Designing a minibinder against a YlxR domain protein

Our target is a YlxR domain-containing protein from Halarsenatibacteraceae: MSASPLEECAGCGDLRDEIELMRVVNNKGEVKVDPGSDLPGRGIYLCPQVKCLDLACEKNALKQELKVEITDELYESLVEEIKHG

Our starting binder has 67 residues: GLREALRLLPPEARRMVEDILQRFLGGRVPAEWALYVGNKIVFRALKSPAEQRRVKAAIRRFIERNQ

Backbone model:
Amino acid sequence: MSASPLEECAGCGDLRDEIELMRVVNNKGEVKVDPGSDLPGRGIYLCPQVKCLDLACEKNALKQELKVEITDELYESLVEEIKHG
Amino acid sequence: GLREALRLLPPEARRMVEDILQRFLGGRVPAEWALYVGNKIVFRALKSPAEQRRVKAAIRRFIERNQ
């Protein structure tokens, strides 16, 4: 039985336990991954896989929800976060 | 190994890591997914950066050996 709240992946739309998702937040103008889910600011959730990041980019979800342009540098940093692991 | 490292986690966090690793071994989630979720659980469960690194490294090694 899950103890975490369900959140929606901004890429694929699946509902998953928050603990299983990557939260990306605009914290005071800086886009960060927020593994603690404790940073203030607008945030989205993504399944930790590149295809869901790509889907979210195609939908403009990062731009729309986070109010930032998605630079190549930002995109690459999110890919590295997914894969570093 | 992995069992020793996981003993650093509180019981609930340990169960959650064991669950994601079982899903990985069963082919239900890919390696990078299991690694990301495992690292997130460790980040939340432990305050010591050294302990976090130790458990994260053990999880990474386990996943790499079982790919």

The site runs from the target's acidic E18 and E20, with hydrophobic I19 between them, to the loops around P35 and P48 and the chain's end near H84. The binder lays helix 3 across it, with further contacts from helices 2 and 4.

All structures and binding outcomes here are computed, not measured. Each design is compared with its parent, the best design so far, and its mutations carry forward only if it improves on that parent.

How would you rate R23S+F43L as a change to binding?

Prediction: Very harmful, most likely. In helix 2, the binder's R23 forms a salt bridge with target E20, which a short, neutral serine cannot keep. In helix 3, leucine still rests on target P35, as phenylalanine does. The lost bridge is the likelier cause, though the mutations come together.

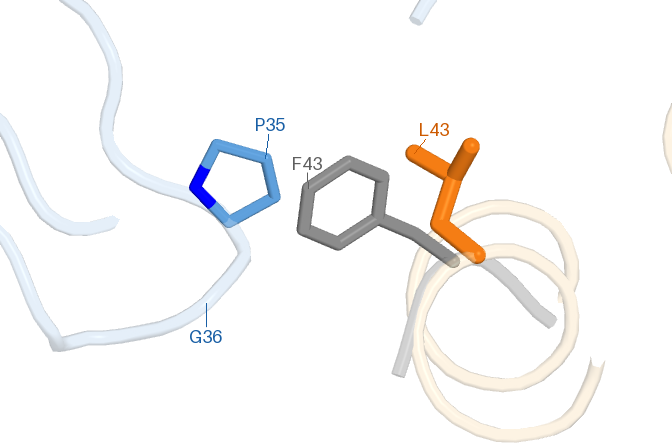
F43L beside target P35 and G36, with the old side chain gray, the new one orange and target residues blue. Dashes in these pictures mark polar contacts in a single prediction; the text follows the consensus of the predictions, so the two can differ.

Would you anticipate K40E to bind less well than the parent?

Prediction: Yes, far weaker binding is anticipated. The binder's K40, in helix 3, pairs with target E18, hydrogen-bonds to the backbone of E18 and L21, and lies against I19 and P35. Glutamate yields no reliable bound structure, plausibly because it brings negative charge to an acidic spot and cannot donate those bonds.

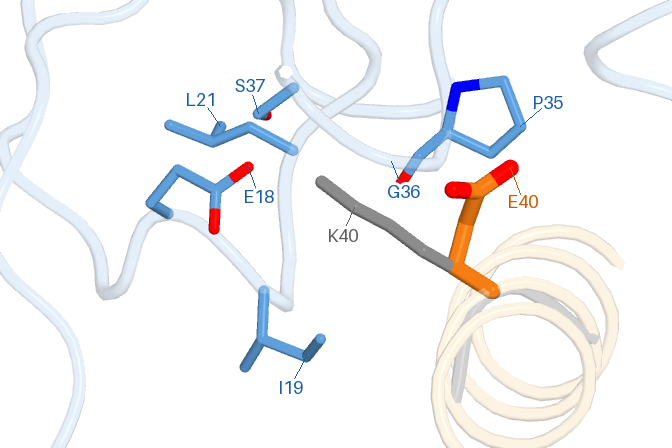
K40E laid onto the parent's pose, near target E18, I19, L21 and P35.

Does R23T+E32V+R60L enhance binding?

Prediction: No, it sharply reduces binding. The binder gives up R23, which bridges to target E20, and R60 in helix 4, which bonds to the backbone of target H84. Its E32, in helix 3, only grazes the target around Q49. The variant cannot be placed reliably, and we cannot apportion the blame.

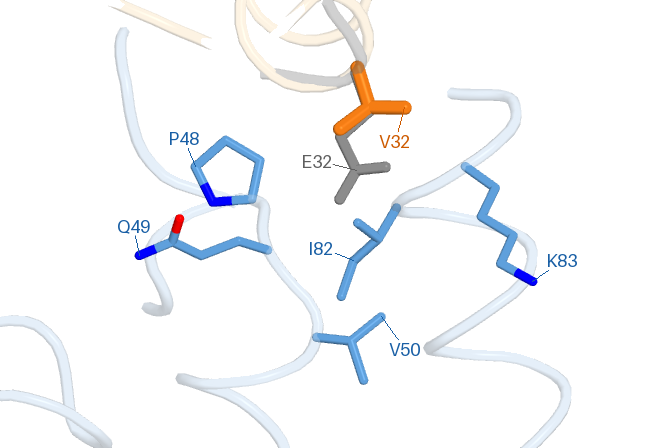
E32V near target Q49, V50, I82 and K83.

Can you tell me whether E12R+R28E+W33F binds better or worse than the parent?

Prediction: Better, so this becomes the parent. At position 33 in helix 3, the smaller ring keeps target R16, P48 and Q49 and trades C47 for E20, while binder P30 and E32 settle against Q49. Neither R12 in helix 2 nor E28 in a loop holds a target contact. A closer fit around F33 is plausible, but that mutation is not tested alone.

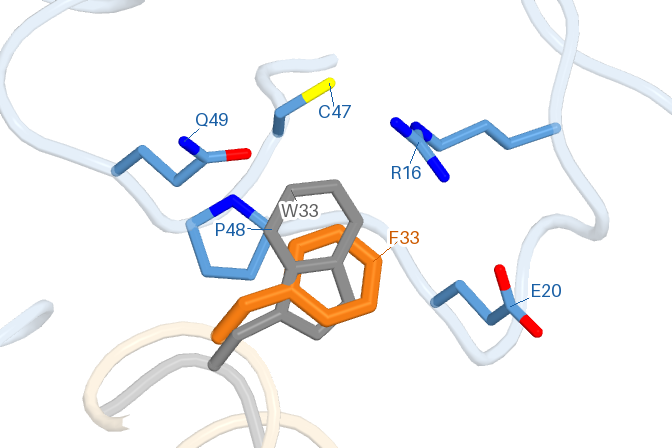
W33F among target R16, E20, C47, P48 and Q49.

Is this binder improved by E4R+E51R?

Prediction: It appears so, and both mutations are kept. These positions, in helices 1 and 4, make no lasting target contact before or after, so contacts do not explain the gain. Added positive charge may suit the acidic site from a distance.

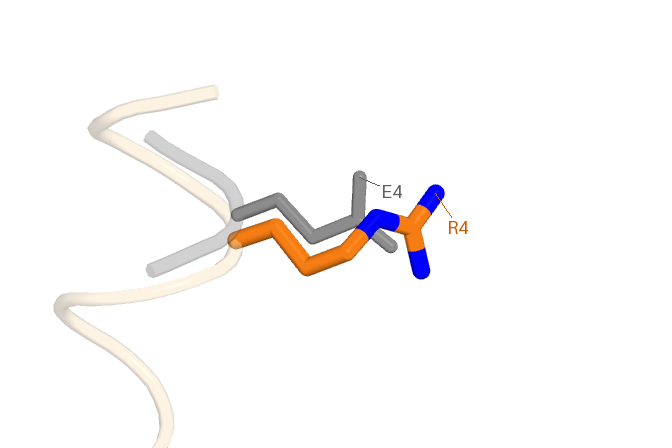
E4R, with no target residue close enough to draw.

How would you rate K40R+I41L+F43M?

Prediction: Very harmful, most likely. Arginine bonds to the target backbone but lacks lysine's salt bridge to E18. Further along helix 3, leucine only brushes target I19, methionine leaves P35, and the binder's R44 also loses its bridge to E18. Even conservative mutations, taken together, seem to disturb the fit.

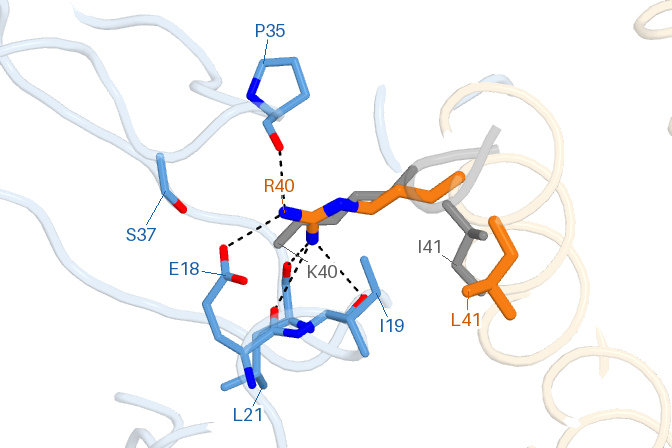
K40R+I41L near target E18, I19, L21 and P35.

Would you anticipate weaker binding from I20R+F43Y?

Prediction: Yes, much weaker. The binder's new R20, in helix 2, gains a salt bridge to target E20, and tyrosine covers target G36 as well as P35. However, binder P30 leaves target Q49, and binder E32 loses a hydrogen bond to the backbone of target V50. Attractive new contacts may cost better ones elsewhere.

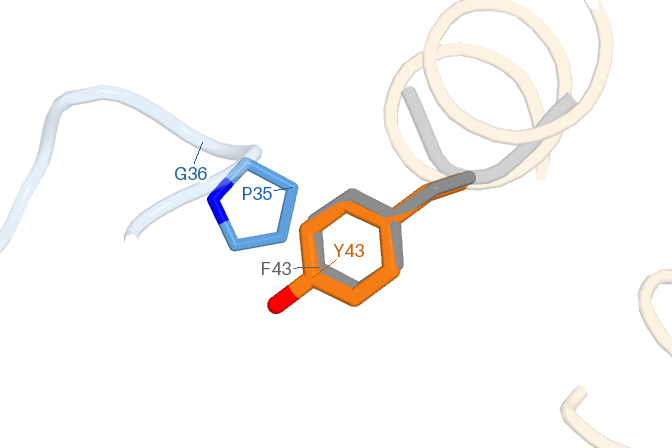
F43Y beside target P35 and G36.

Does R12L+F33W+L35N enhance binding?

Prediction: No, it reduces binding. Tryptophan keeps target R16 and P48 but loses E20 and Q49, and binder P30 and E32 also slip off Q49. Position 12 still holds no contact, and position 35 in helix 3 still skims target K83. This fits a preference for the smaller ring at 33 without proving it.

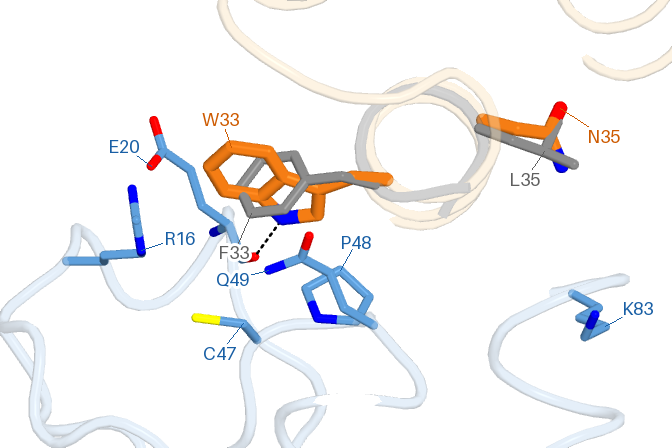
F33W+L35N near target R16, E20, P48, Q49 and K83.

Does R12Y+M16A+I41V leave binding better or worse?

Prediction: Far worse. The binder's M16, in helix 2, and I41 both press against target I19. Alanine loses that contact, while valine keeps it with a smaller side chain, and position 12 stays uninvolved. Thinner hydrophobic cover over I19 is a reasonable explanation.

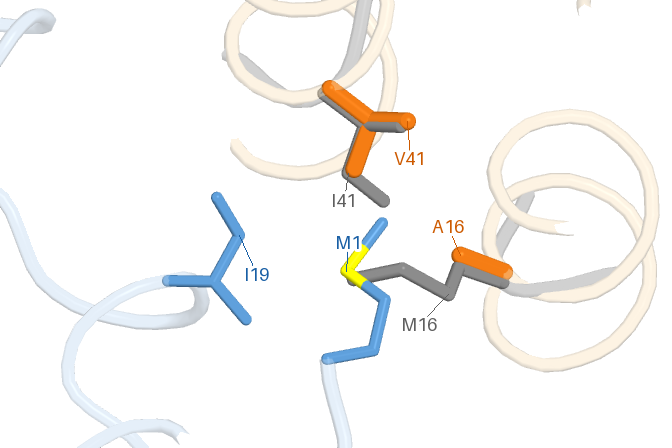
M16A+I41V near target M1 and I19.

Is the binder improved by K40P+F43W?

Prediction: It appears not; binding worsens greatly, and no dependable pose emerges. Proline removes the lysine that engages target E18 and probably distorts helix 3. Any effect of the larger ring beside target P35 cannot be separated from that.

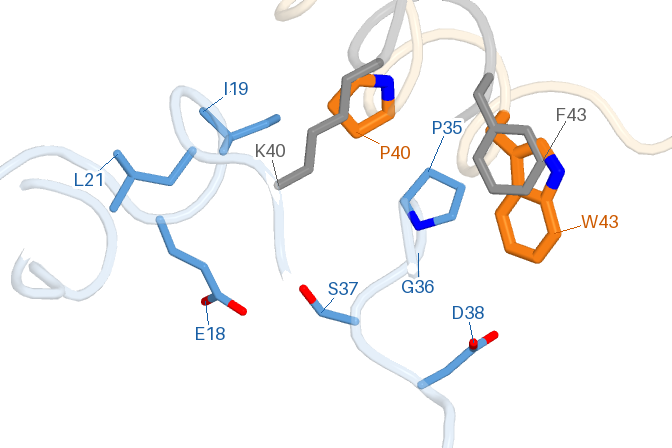
K40P+F43W near target E18, I19, L21 and P35.

How would you rate R23H?

Prediction: Very harmful, most likely. Histidine, shorter and mostly uncharged, loses the salt bridge to target E20. Since this mutation comes alone, it suggests that the bridge is worth much more than any repulsion between binder R23 and nearby target R16.

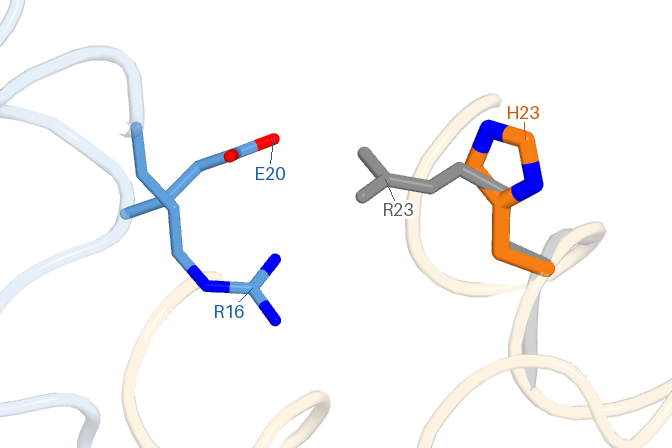
R23H beside target R16 and E20.

Would you anticipate N39D+I41M to bind less well than the parent?

Prediction: Yes, far weaker binding is anticipated. In the parent, N39 of helix 3 lightly meets target H84 and G85, and I41 sits on target I19. Aspartate might be repelled by the target's terminal carboxylate, or methionine might fit poorly, but without a trustworthy pose both are guesses.

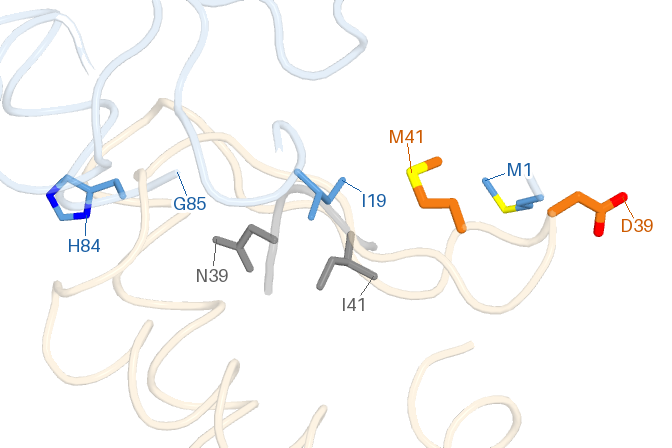
N39D+I41M laid onto the parent's pose, near target I19, H84 and G85.

Does F33M+R44M+R60Q enhance binding?

Prediction: No, it greatly reduces binding. The binder's R44, in helix 3, bridges to target E18 and hydrogen-bonds to S37 and the P35 backbone. Methionine there keeps only the contact with I19, and binder K40 loses its bridge too. Meanwhile, M33 lets go of target E20 and Q49, and Q60 loses a faint touch on K83 and H84. The broken polar network probably matters, though it may not act alone.

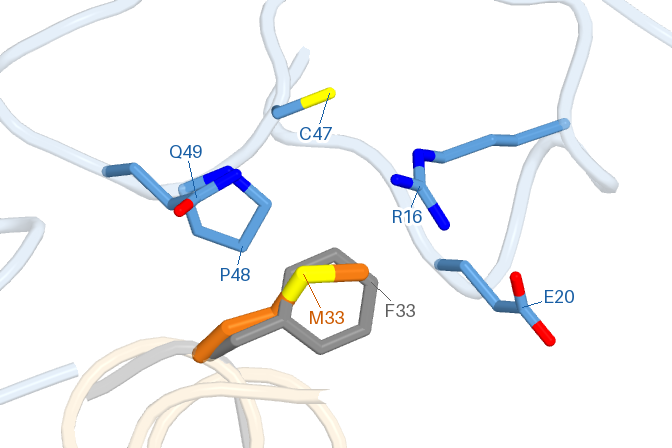
F33M among target R16, E20, P48 and Q49.

Can you tell me whether Y36V binds better or worse?

Prediction: Far worse. From helix 3, the binder's Y36 spans target M22, P48, E81 and G85. Valine gives no convincing bound arrangement, presumably because it is too small to fill that space and is also less suited to a helix.

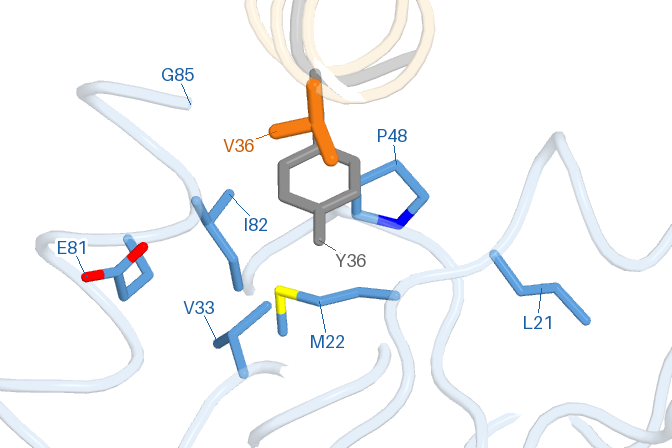
Y36V among target M22, P48, E81 and G85.

Is the binder improved by F43G?

Prediction: It appears not; binding worsens. Glycine has no side chain to lay on target P35, and it may loosen the helix. Elsewhere, binder F33 trades target Q49 for C47, and binder D19 approaches the like-charged target E20, suggesting a shifted fit.

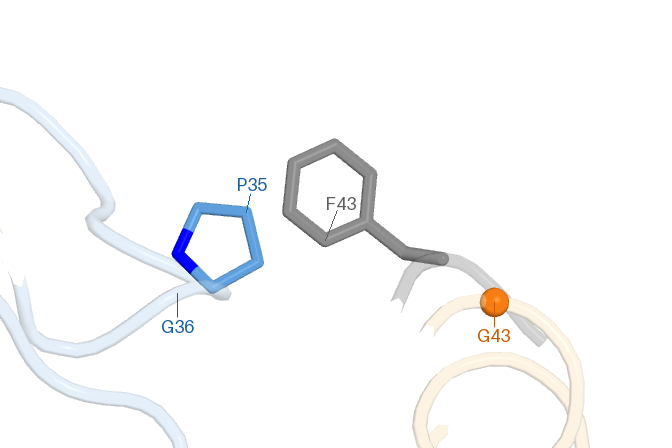
F43G beside target P35 and G36.

How would you rate L35N on its own?

Prediction: Beneficial, most likely, and it joins the parent. Asparagine only skims target K83 and H84, but the binder's R60 gains a hydrogen bond to the K83 backbone, so the benefit may be indirect. The setback with R12L+F33W+L35N therefore probably comes from the other mutations, or from the combination.

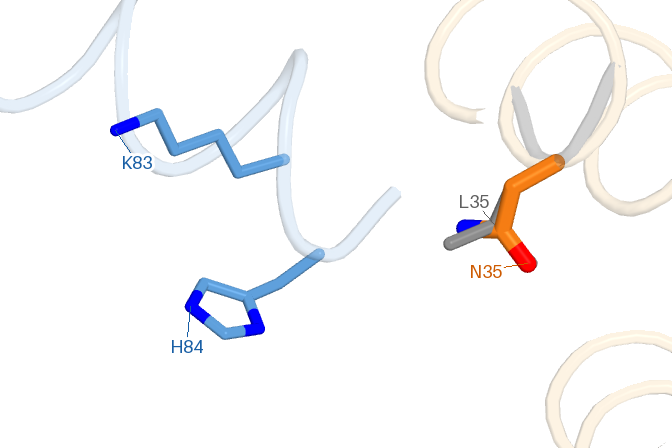
L35N beside target K83 and H84.

Would you anticipate weaker binding from R60P?

Prediction: Yes, weaker binding is anticipated. The binder loses its hydrogen bonds to the backbone of target K83 and H84, and proline may also bend helix 4.

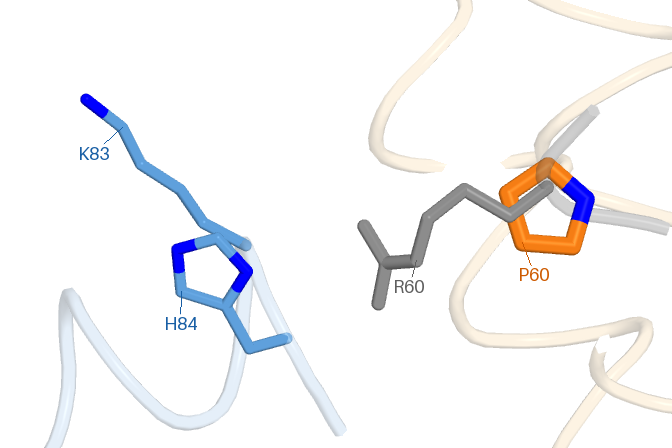
R60P beside target K83 and H84.

Does E32W+K40D enhance binding?

Prediction: No, it severely reduces binding, leaving the pose uncertain. The parent's E32 lies against target Q49 and I82 and bonds to the V50 backbone, where tryptophan may be too bulky. Aspartate at 40 puts an acid by target E18, and the K40E result suggests that this alone could suffice.

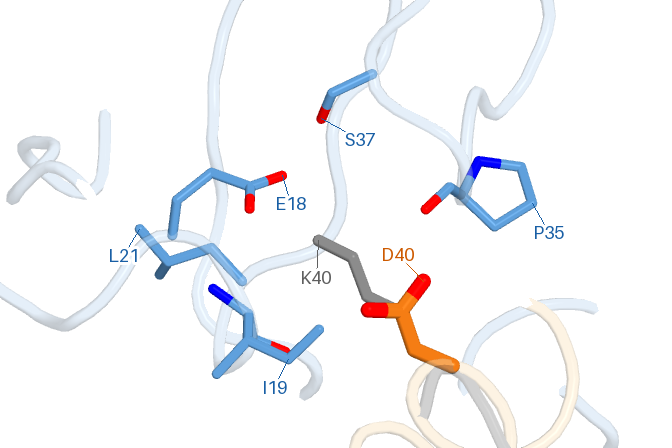
K40D laid onto the parent's pose, near target E18, I19, L21 and P35.

The best design carries E4R+E12R+R28E+W33F+L35N+E51R and is predicted to bind far better than the start: GLRRALRLLPPRARRMVEDILQRFLGGEVPAEFANYVGNKIVFRALKSPARQRRVKAAIRRFIERNQ

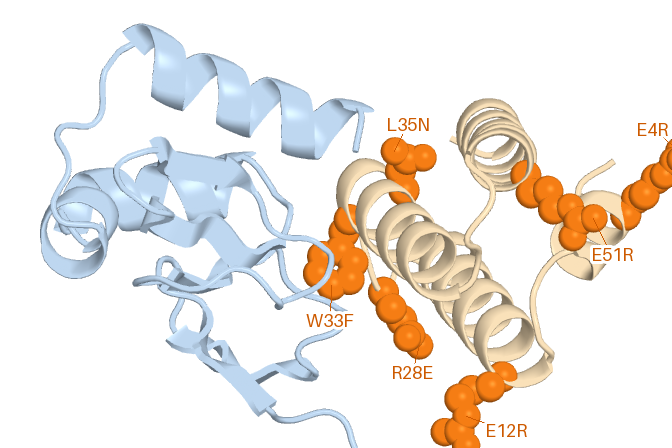
The final complex, with the target pale blue, the binder pale orange and side chains that differ from the start as orange spheres.

So what does this target want? The predictions favor long, positive side chains facing its acids: binder K40 and R44 at target E18 and the nearby backbone, and binder R23 at target E20. They favor aromatic rings along helix 3, with F33 by target R16 and P48, Y36 between M22 and P48, and F43 on P35. The binder's hydrophobic M16 and I41 cover target I19, while its E32 and R60 bond to target backbone at V50 and at K83 and H84.

Around that core, the predictions favor asparagine at binder position 35 and, tested as a pair, arginines at 4 and 51. They disfavor acids at 40, short replacements for R23, small side chains at 36 or 43, and proline in place of helical contact residues.